Mutating a nanobody against an archaeal MoaD/ThiS family protein

The target is a MoaD/ThiS family protein from a Nitrososphaerales archaeon. The site in question takes in an exposed strand, parts of two helices and the adjoining loops.

Target sequence: MIKVKAYGHLAKALGKAELEIDKSEIKVKDILALITSSDTNKSRFSPLTVLIAINGVEISALNREDTIVKSGDELTLIPITHGG

The starting binder, a 126-residue nanobody: QVQLVESGGGLVQAGGSLRLSCAVSGRISSIKETGWFRQAPGKEREFVAGINLVRSISYVADSAKGRFTISRDNAKNSVYLQMDSLKPEDTALYYCAALKRDVLPLEIKESDVDYWGQGTQVTVSS

The two are predicted to dock like this:
């Protein structure tokens, strides 16, 4: 399981601050697609408006949206309002 | 139409573990989410854990966080609730629930549930 933690208005938009994804591995961009479909505010989860970290490491230091997240990893989603 | 059959309930001592199972049959392809609710004596039925089958996302109620894990076995069309570190407060009738809708935000309400199981009793003694 991959753990996802969402903060601020992202947690409210999801209805939960924490959730788990049952995949052995998945790209960050595909995680965002899984959590942003039809009934949520899709613009709130754009990579342009959300700081994304894996085990505390921001994906900009990795492979950005193509970064592979594996079972046992923790993904953190933080809203970007002033350069995060 | 969909049928849900729970099993795995029973009597367990505090601190113990139990695994509930829910076998799903019938028009399984119509089901987008499954989950578990529970009802303690004298209380309203409350959400415990949910799994979105379309997105492969699972989530648990705050009271179950860190203690309960929901999972599925697609080959057996079954959903499981692994319950660890059980407390007397977890004593309740546990119901499997299924939804025909993909629900976002990730919070299943009793009113969203399309199909219920018969329930399986969990009793935690101290």
């Amino acid at each position: 399981m991959i753990k996802v933690k969402a903060y601020g208005h992202l947690a409210k938009a999801l209805g939960k601050a924490e959730l788990e994804i049952d995949k052995s591995e998945i790209k960050v961009k595909d995680i965002l697609a899984l959590i942003t479909s039809s009934d949520t505010n899709k613009s709130r989860f754009s990579p342009l408006t959300v700081l994304i970290a894996i085990n505390g490491v921001e994906i900009s230091a990795l492979n950005r949206e193509d970064t592979i997240v594996k079972s046992g990893d923790e993904l953190t989603l933080i809203p970007i309002t002033h350069g995060g | 139409q969909v049928q849900l059959v729970e099993s795995g309930g029973g009597l367990v001592q505090a601190g113990g573990s139990l695994r509930l199972s829910c076998a799903v049959s019938g028009r399984i392809s119509s089901i987008k989410e499954t989950g578990w609710f529970r009802q303690a004596p004298g209380k309203e039925r409350e959400f415990v854990a949910g799994i979105n089958l379309v997105r492969s996302i699972s989530y648990v109620a705050d009271s179950a966080k860190g203690r309960f894990t929901i999972s599925r076995d697609n080959a057996k069309n079954s959903v499981y609730l692994q319950m660890d570190s059980l407390k007397p407060e977890d004593t309740a009738l546990y119901y499997c629930a299924a939804l025909k809708r993909d629900v976002l935000p990730l919070e299943i309400k009793e009113s969203d549930v399309d199909y219920w199981g018969q329930g399986t009793q969990v009793t935690v003694s101290s």

Numbering is sequential along each chain and follows no antibody scheme. All structures and outcomes here come from prediction, and no affinity has been measured.

In the starting model, the binder's CDR2 runs along the target strand, with Ser56 and Ser58 making backbone hydrogen bonds to target Asp22 and Glu20. Binder Ile57 sits against target Leu19, Leu34 and Ile35, while Arg55 reaches target Leu34 and Tyr59 lies on target Lys16. From CDR3, Leu104, Pro105 and Leu106 contact target Ser37, Leu14 and Leu19, respectively. Framework Lys65 forms a salt bridge with target Glu18. Every mutation below is in the binder, and each trial is compared with the parent sequence, meaning the best design up to that point.

Trial 1 is Asp102Ser, after which predicted binding deteriorates sharply. This CDR3 aspartate has no persistent contact with the target, yet the serine variant cannot be placed reliably. The contacts don't explain that, though the carboxylate might help hold the loop in shape.

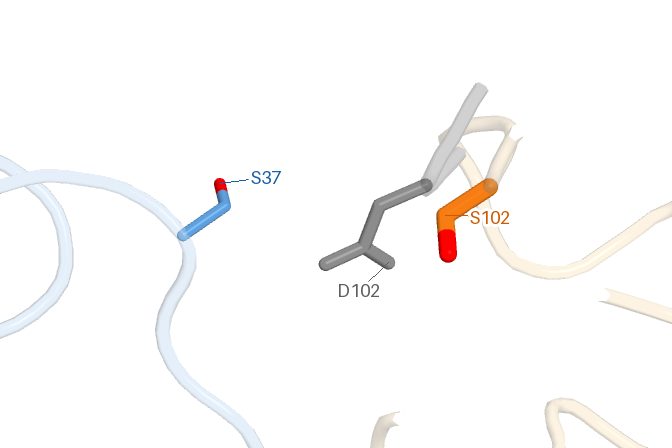
Asp102Ser near target Ser37, with the old side chain gray, the new one orange and target residues blue, as in all the close-ups. The close-ups each come from a single predicted structure, whose polar contacts are dashed; only those that persist from model to model count as bonds in the text.

In trial 2, Arg55Ser greatly weakens predicted binding. The arginine lies against target Leu34 and hydrogen-bonds to its backbone, whereas the variant has no dependable binding mode. Serine can form hydrogen bonds too, but I suspect it is too short to reach that backbone or cover the leucine.

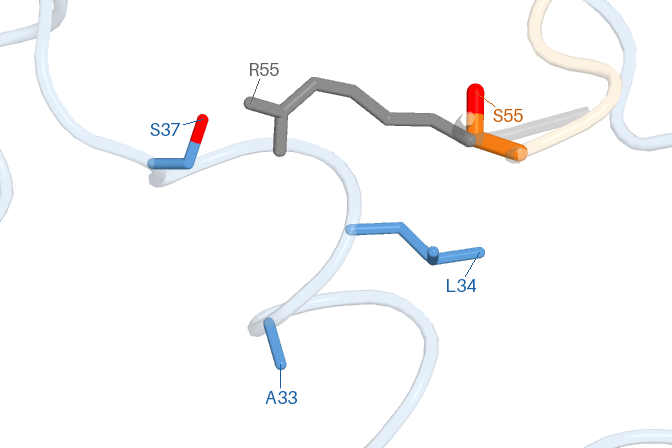
Arg55Ser superimposed on the parent pose, with target Ala33, Leu34 and Ser37.

Trial 3 combines Ser56Trp, Pro105Gln and Leu106Gln, and expected affinity falls steeply. In the parent, Ser56 pairs with the backbone of target Asp22, Pro105 rests on target Leu14, and Leu106 bonds to the Leu14 backbone while touching Leu19. The variant's placement is uncertain. Polar glutamines seem poorly suited to those leucines, but their effect can't be separated from the tryptophan's.

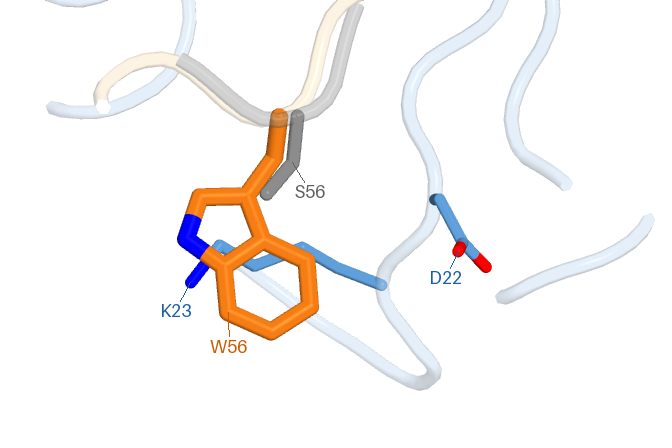
Ser56Trp beside target Asp22 and Lys23.

Trial 4, with Ile57Tyr, Tyr59Ile and Asp102Ser, yields a much looser binder in the prediction, with no trustworthy pose. Tyrosine may crowd the hydrophobic patch that Ile57 occupies, and isoleucine removes the ring lying on target Lys16. However, Asp102Ser is very damaging alone, so this says little about either CDR2 mutation.

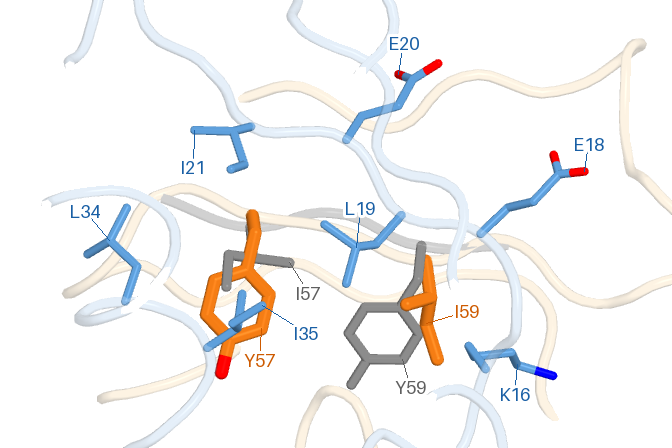
Ile57Tyr and Tyr59Ile overlaid on the parent pose, with target Lys16, Glu18 to Ile21, Leu34 and Ile35.

The trial 5 variant, Arg55His with Arg101Gly and Leu106Ala, is predicted to bind far less tightly than the parent. No clear pose emerges. Histidine lacks arginine's reach toward target Leu34, and alanine offers little to target Leu19. Arg101 has no stable target contact, though glycine could loosen CDR3. Any of these might contribute.

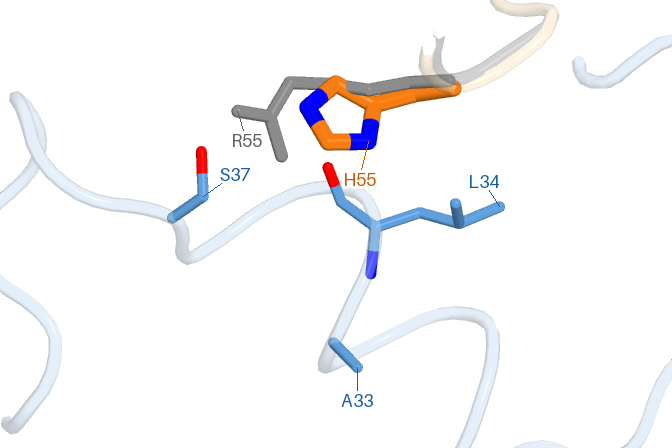
Arg55His superimposed on the parent pose, near target Ala33, Leu34 and Ser37.

I'd call trial 6, Arg55Gly, a heavy loser for predicted binding. Glycine removes the side chain that meets target Leu34, and again the model can't settle on a complex. Together with the serine result, this suggests that the arginine's length and hydrogen bonding matter here.

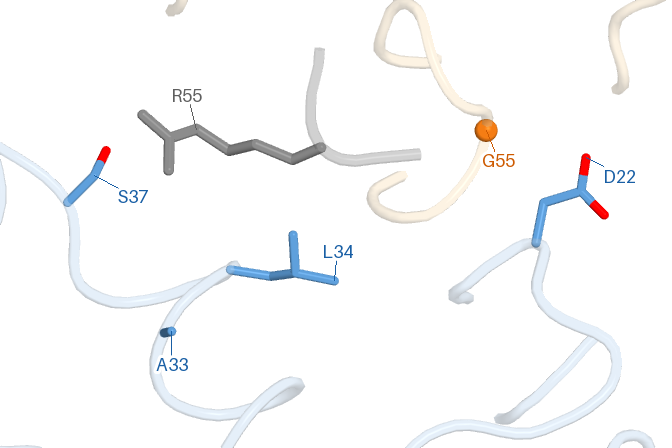
Arg55Gly overlaid on the parent pose, with target Asp22, Ala33, Leu34 and Ser37.

After Tyr59Phe, Arg101Pro and Leu106Glu in trial 7, modelled binding deteriorates badly, and the docking is unreliable. Glutamate puts a charge where leucine meets target Leu19, which is plausibly costly. But proline also constrains the CDR3 backbone, and the ring on target Lys16 loses its hydroxyl, so the cause stays open.

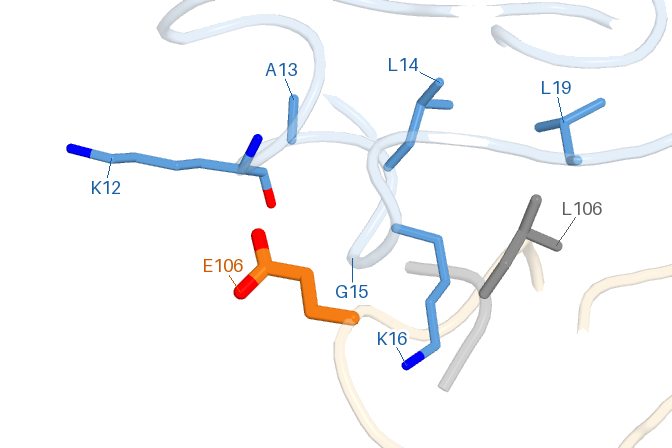
Leu106Glu superimposed on the parent pose, with target Lys12 to Lys16 and Leu19.

In trial 8, Arg55Val, Ile57Thr and Leu106Met together weaken predicted binding by a wide margin. Valine cannot make a side-chain hydrogen bond to target Leu34, threonine brings a hydroxyl to the greasy patch under Ile57, and methionine is a more flexible partner for target Leu19. With no credible pose and no isolated mutation, I can't divide the blame.

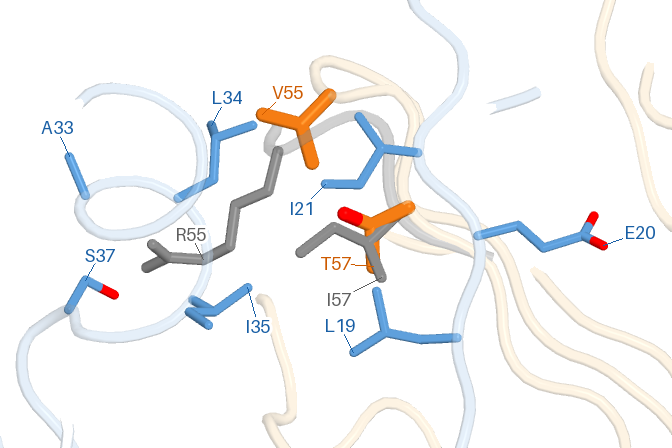
Ile57Thr and Arg55Val overlaid on the parent pose, with target Leu19 to Ile21, Ala33 to Ile35 and Ser37.

With Arg55Val, Arg101Tyr and Leu104Thr in trial 9, computed affinity drops a long way and the binder's position is unresolved. Threonine shortens the side chain touching target Ser37, while position 101 has no steady contact to lose. Replacing Arg55 could be enough to account for this, judging by its single mutants.

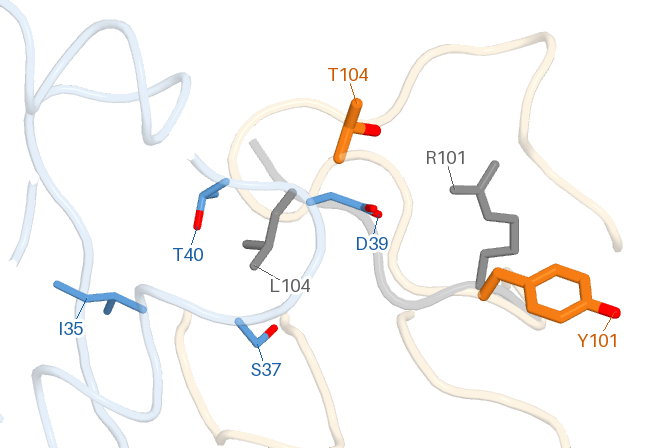
Leu104Thr and Arg101Tyr superimposed on the parent pose, with target Ile35, Ser37, Asp39 and Thr40.

Trial 10, Pro105Ala, gives a binder predicted to be looser, though the loss is less drastic than the preceding ones. Proline sits against target Leu14, and the alanine variant has no well-defined pose. The ring probably supplies both a nonpolar surface and a restraint on the loop backbone.

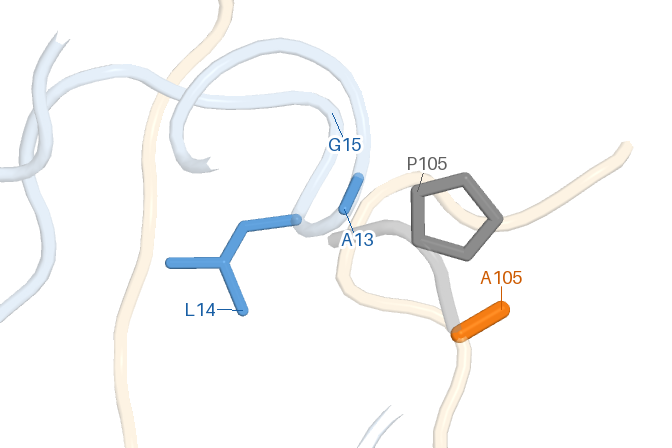
Pro105Ala beside target Ala13, Leu14 and Gly15.

The Ser56Phe variant in trial 11 is predicted to bind more tightly than the parent. Position 56 keeps its backbone hydrogen bond to target Asp22, and the new ring settles against Asp22 and Lys23. Charged residues have nonpolar carbons too, and covering them may outweigh the lost contact between binder Ile57 and target Leu34. This also shows that an aromatic ring can fit here, which trial 3 leaves unclear. Phe56 joins the parent sequence.

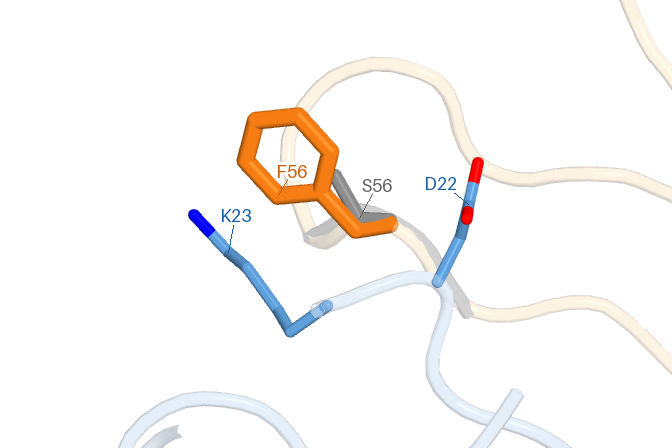
Ser56Phe next to target Asp22 and Lys23.

Trial 12 brings Ile57Leu, Ser58Gly and Leu106Thr, and I'd call the set a big loser in the prediction. No convincing complex forms. Leucine changes the shape presented to target Leu19 and Ile35, glycine may slacken the backbone paired with target Glu20, and threonine offers Leu19 less nonpolar surface. These remain untested as separate explanations.

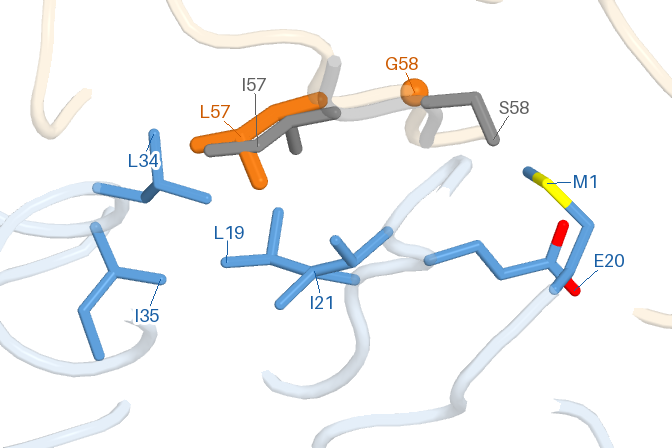
Ile57Leu and Ser58Gly with target Met1, Leu19 to Ile21, Leu34 and Ile35.

Predicted binding after Tyr59Phe alone, in trial 13, deteriorates severely. The tyrosine lies on target Lys16, and phenylalanine keeps the ring, yet its pose is uncertain. Evidently the hydroxyl matters to the prediction, although the contacts don't show why. This mutation could also account for trial 7.

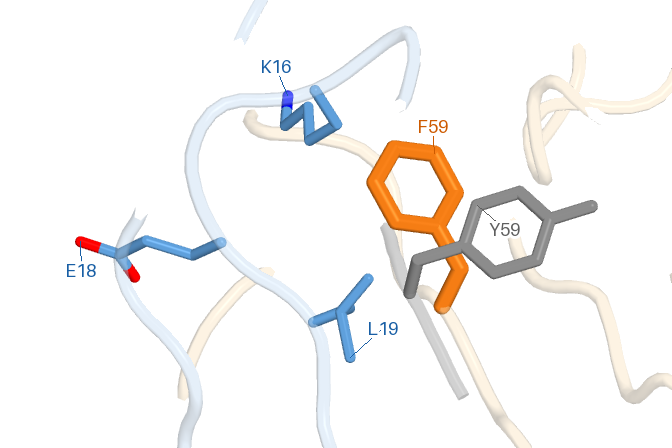
Tyr59Phe near target Lys16, Glu18 and Leu19.

In trial 14, Pro105Tyr strongly weakens computed binding. The compact proline on target Leu14 gives way to a large aromatic, and the variant has no reliable fit. Since both a smaller and a larger residue do worse, I infer that proline's particular shape or rigidity is what counts.

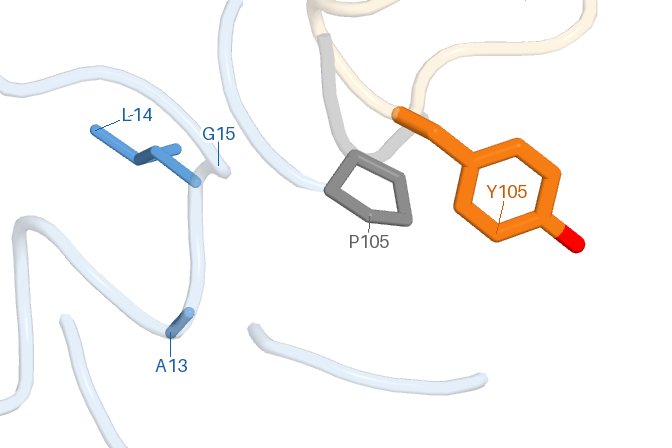
Pro105Tyr beside target Ala13, Leu14 and Gly15.

With Arg55Lys, Tyr59Ser and Pro105Asn in trial 15, expected affinity plunges, leaving no dependable pose. In this parent, Arg55 hydrogen-bonds to the backbone of both target Leu34 and Thr36, which lysine may struggle to do despite sharing its charge. The other mutations remove the rings on target Lys16 and Leu14, so this is no clean test of lysine.

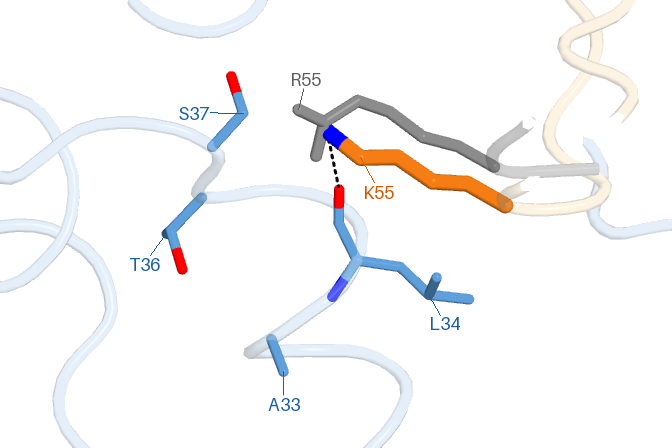
Arg55Lys with target Ala33, Leu34, Thr36 and Ser37.

Trial 16, Ser58Arg, yields a tighter predicted binder. The backbone hydrogen bond to target Glu20 survives, while the longer side chain lies against target Met1 and forms a salt bridge with target Asp22. Arginine seems to suit this spot because it offers both a hydrocarbon stalk and a positive tip. Arg58 is carried forward alongside Phe56.

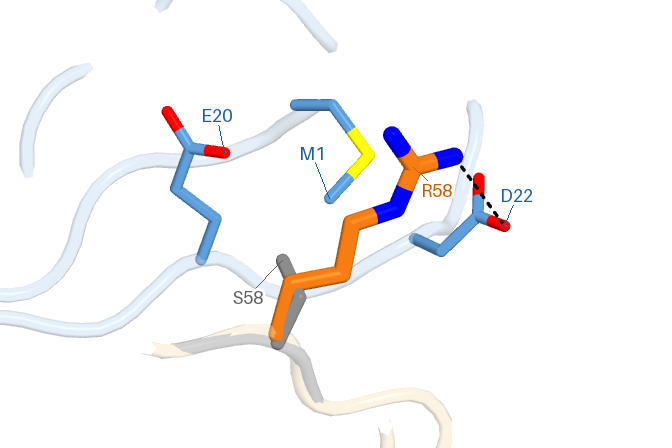
Ser58Arg with target Met1, Glu20 and Asp22.

The trial 17 variant, carrying Phe56Ser, Arg58Ile and Glu107Asp, is predicted to bind about as tightly as the parent. Ser56 touches target Asp22 but gives up Lys23. Ile58 still covers target Met1 but has no salt bridge, and both positions keep their backbone bonds. Where Glu107 rests on target Gly15, Asp107 only grazes Gly15 and Lys16.

Elsewhere, binder Phe47 now meets target Lys16, and Leu106 gains a backbone hydrogen bond to it. Gains and losses may cancel, so Phe56 and Arg58 look helpful without being indispensable. The parent stays unchanged.

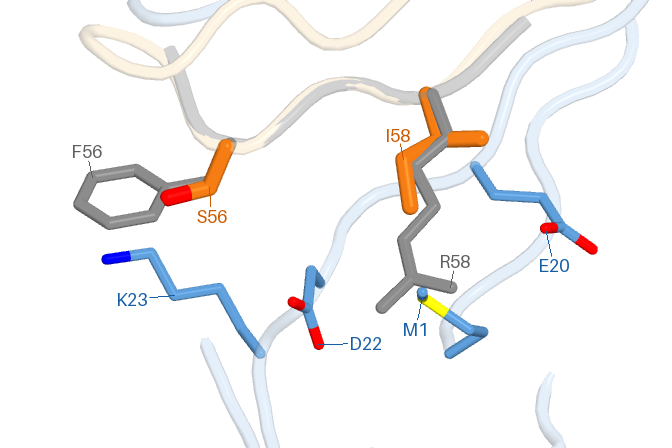
Arg58Ile and Phe56Ser with target Met1, Glu20, Asp22 and Lys23.

I'd call trial 18, Val103Ile with Leu106Phe and Glu107Asp, a winner for predicted binding. Position 103 has no lasting target contact before or after. Phe106 keeps the backbone bond to target Leu14, extends its packing from Leu19 to Leu14 and Ile35, and adds a backbone hydrogen bond to Lys16. Asp107 stays against target Gly15 and forms a salt bridge with Lys16.

Binder Phe47, Ile57 and Tyr59 also pick up contacts with target Lys16, Leu34 and Leu19, respectively. Better filling of the hydrophobic patch and better charge pairing are both plausible, but no single mutation can take the credit. All three enter the parent sequence.

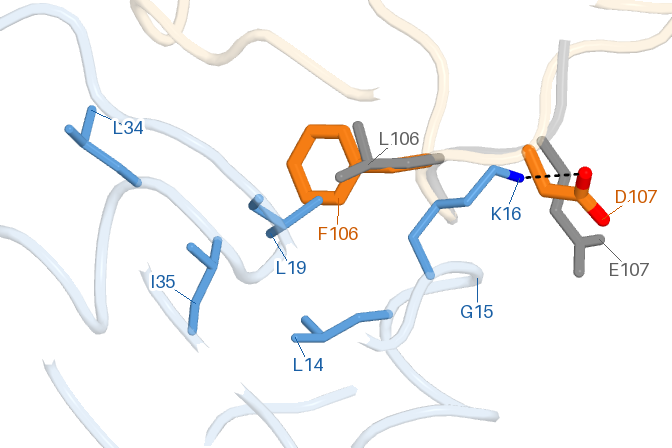
Leu106Phe and Glu107Asp with target Leu14 to Lys16, Leu19, Leu34 and Ile35.

After Asp107His in trial 19, predicted binding deteriorates. Histidine loses the salt bridge to target Lys16 and only brushes Gly15. Binder Phe47 and Tyr59 also come off Lys16, and Lys65 loses its salt bridge to target Glu18. New contacts from binder Tyr59 to target Ala17, Val60 to the Glu18 backbone and Pro105 to Gly15 don't compensate. The acid probably helps hold Lys16 in place, and Asp107 stays.

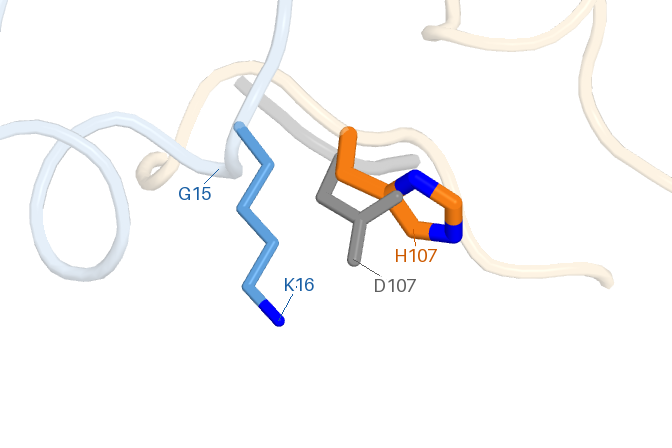
Asp107His beside target Gly15 and Lys16.

The best design overall is the trial 18 variant, which carries Ser56Phe, Ser58Arg, Val103Ile, Leu106Phe and Glu107Asp. Its interface is modelled with confidence, and it is predicted to bind far better than the starting nanobody.

Final sequence: QVQLVESGGGLVQAGGSLRLSCAVSGRISSIKETGWFRQAPGKEREFVAGINLVRFIRYVADSAKGRFTISRDNAKNSVYLQMDSLKPEDTALYYCAALKRDILPFDIKESDVDYWGQGTQVTVSS

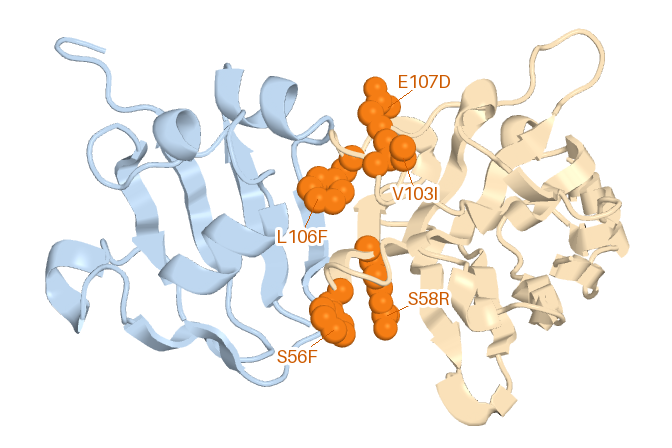
The final complex, with the target pale blue, the binder pale orange and the side chains that differ from the start as orange spheres.

For this target, the predictions favor a CDR2 whose backbone pairs with target Glu20 and Asp22, with side chains that add to that pairing: phenylalanine at binder position 56 against target Asp22 and Lys23, and arginine at 58 reaching Met1 and Asp22. They also favor nonpolar cover for target Leu14, Leu19, Leu34 and Ile35, supplied by binder Ile57, Pro105 and Phe106, although the evidence at 57 and 106 comes only from combined mutations. Around that patch, the preferred arrangement has binder Arg55 bonding to the backbone of target Leu34 and Thr36, Tyr59 and an acid at 107 attending to target Lys16, and Lys65 pairing with target Glu18.

The changes the predictions most clearly disfavor are shrinking Arg55, removing the Tyr59 hydroxyl, replacing Pro105 and trading Asp107 for histidine. I would also keep Asp102, whose replacement by serine is costly in the model even though it makes no steady contact with the target.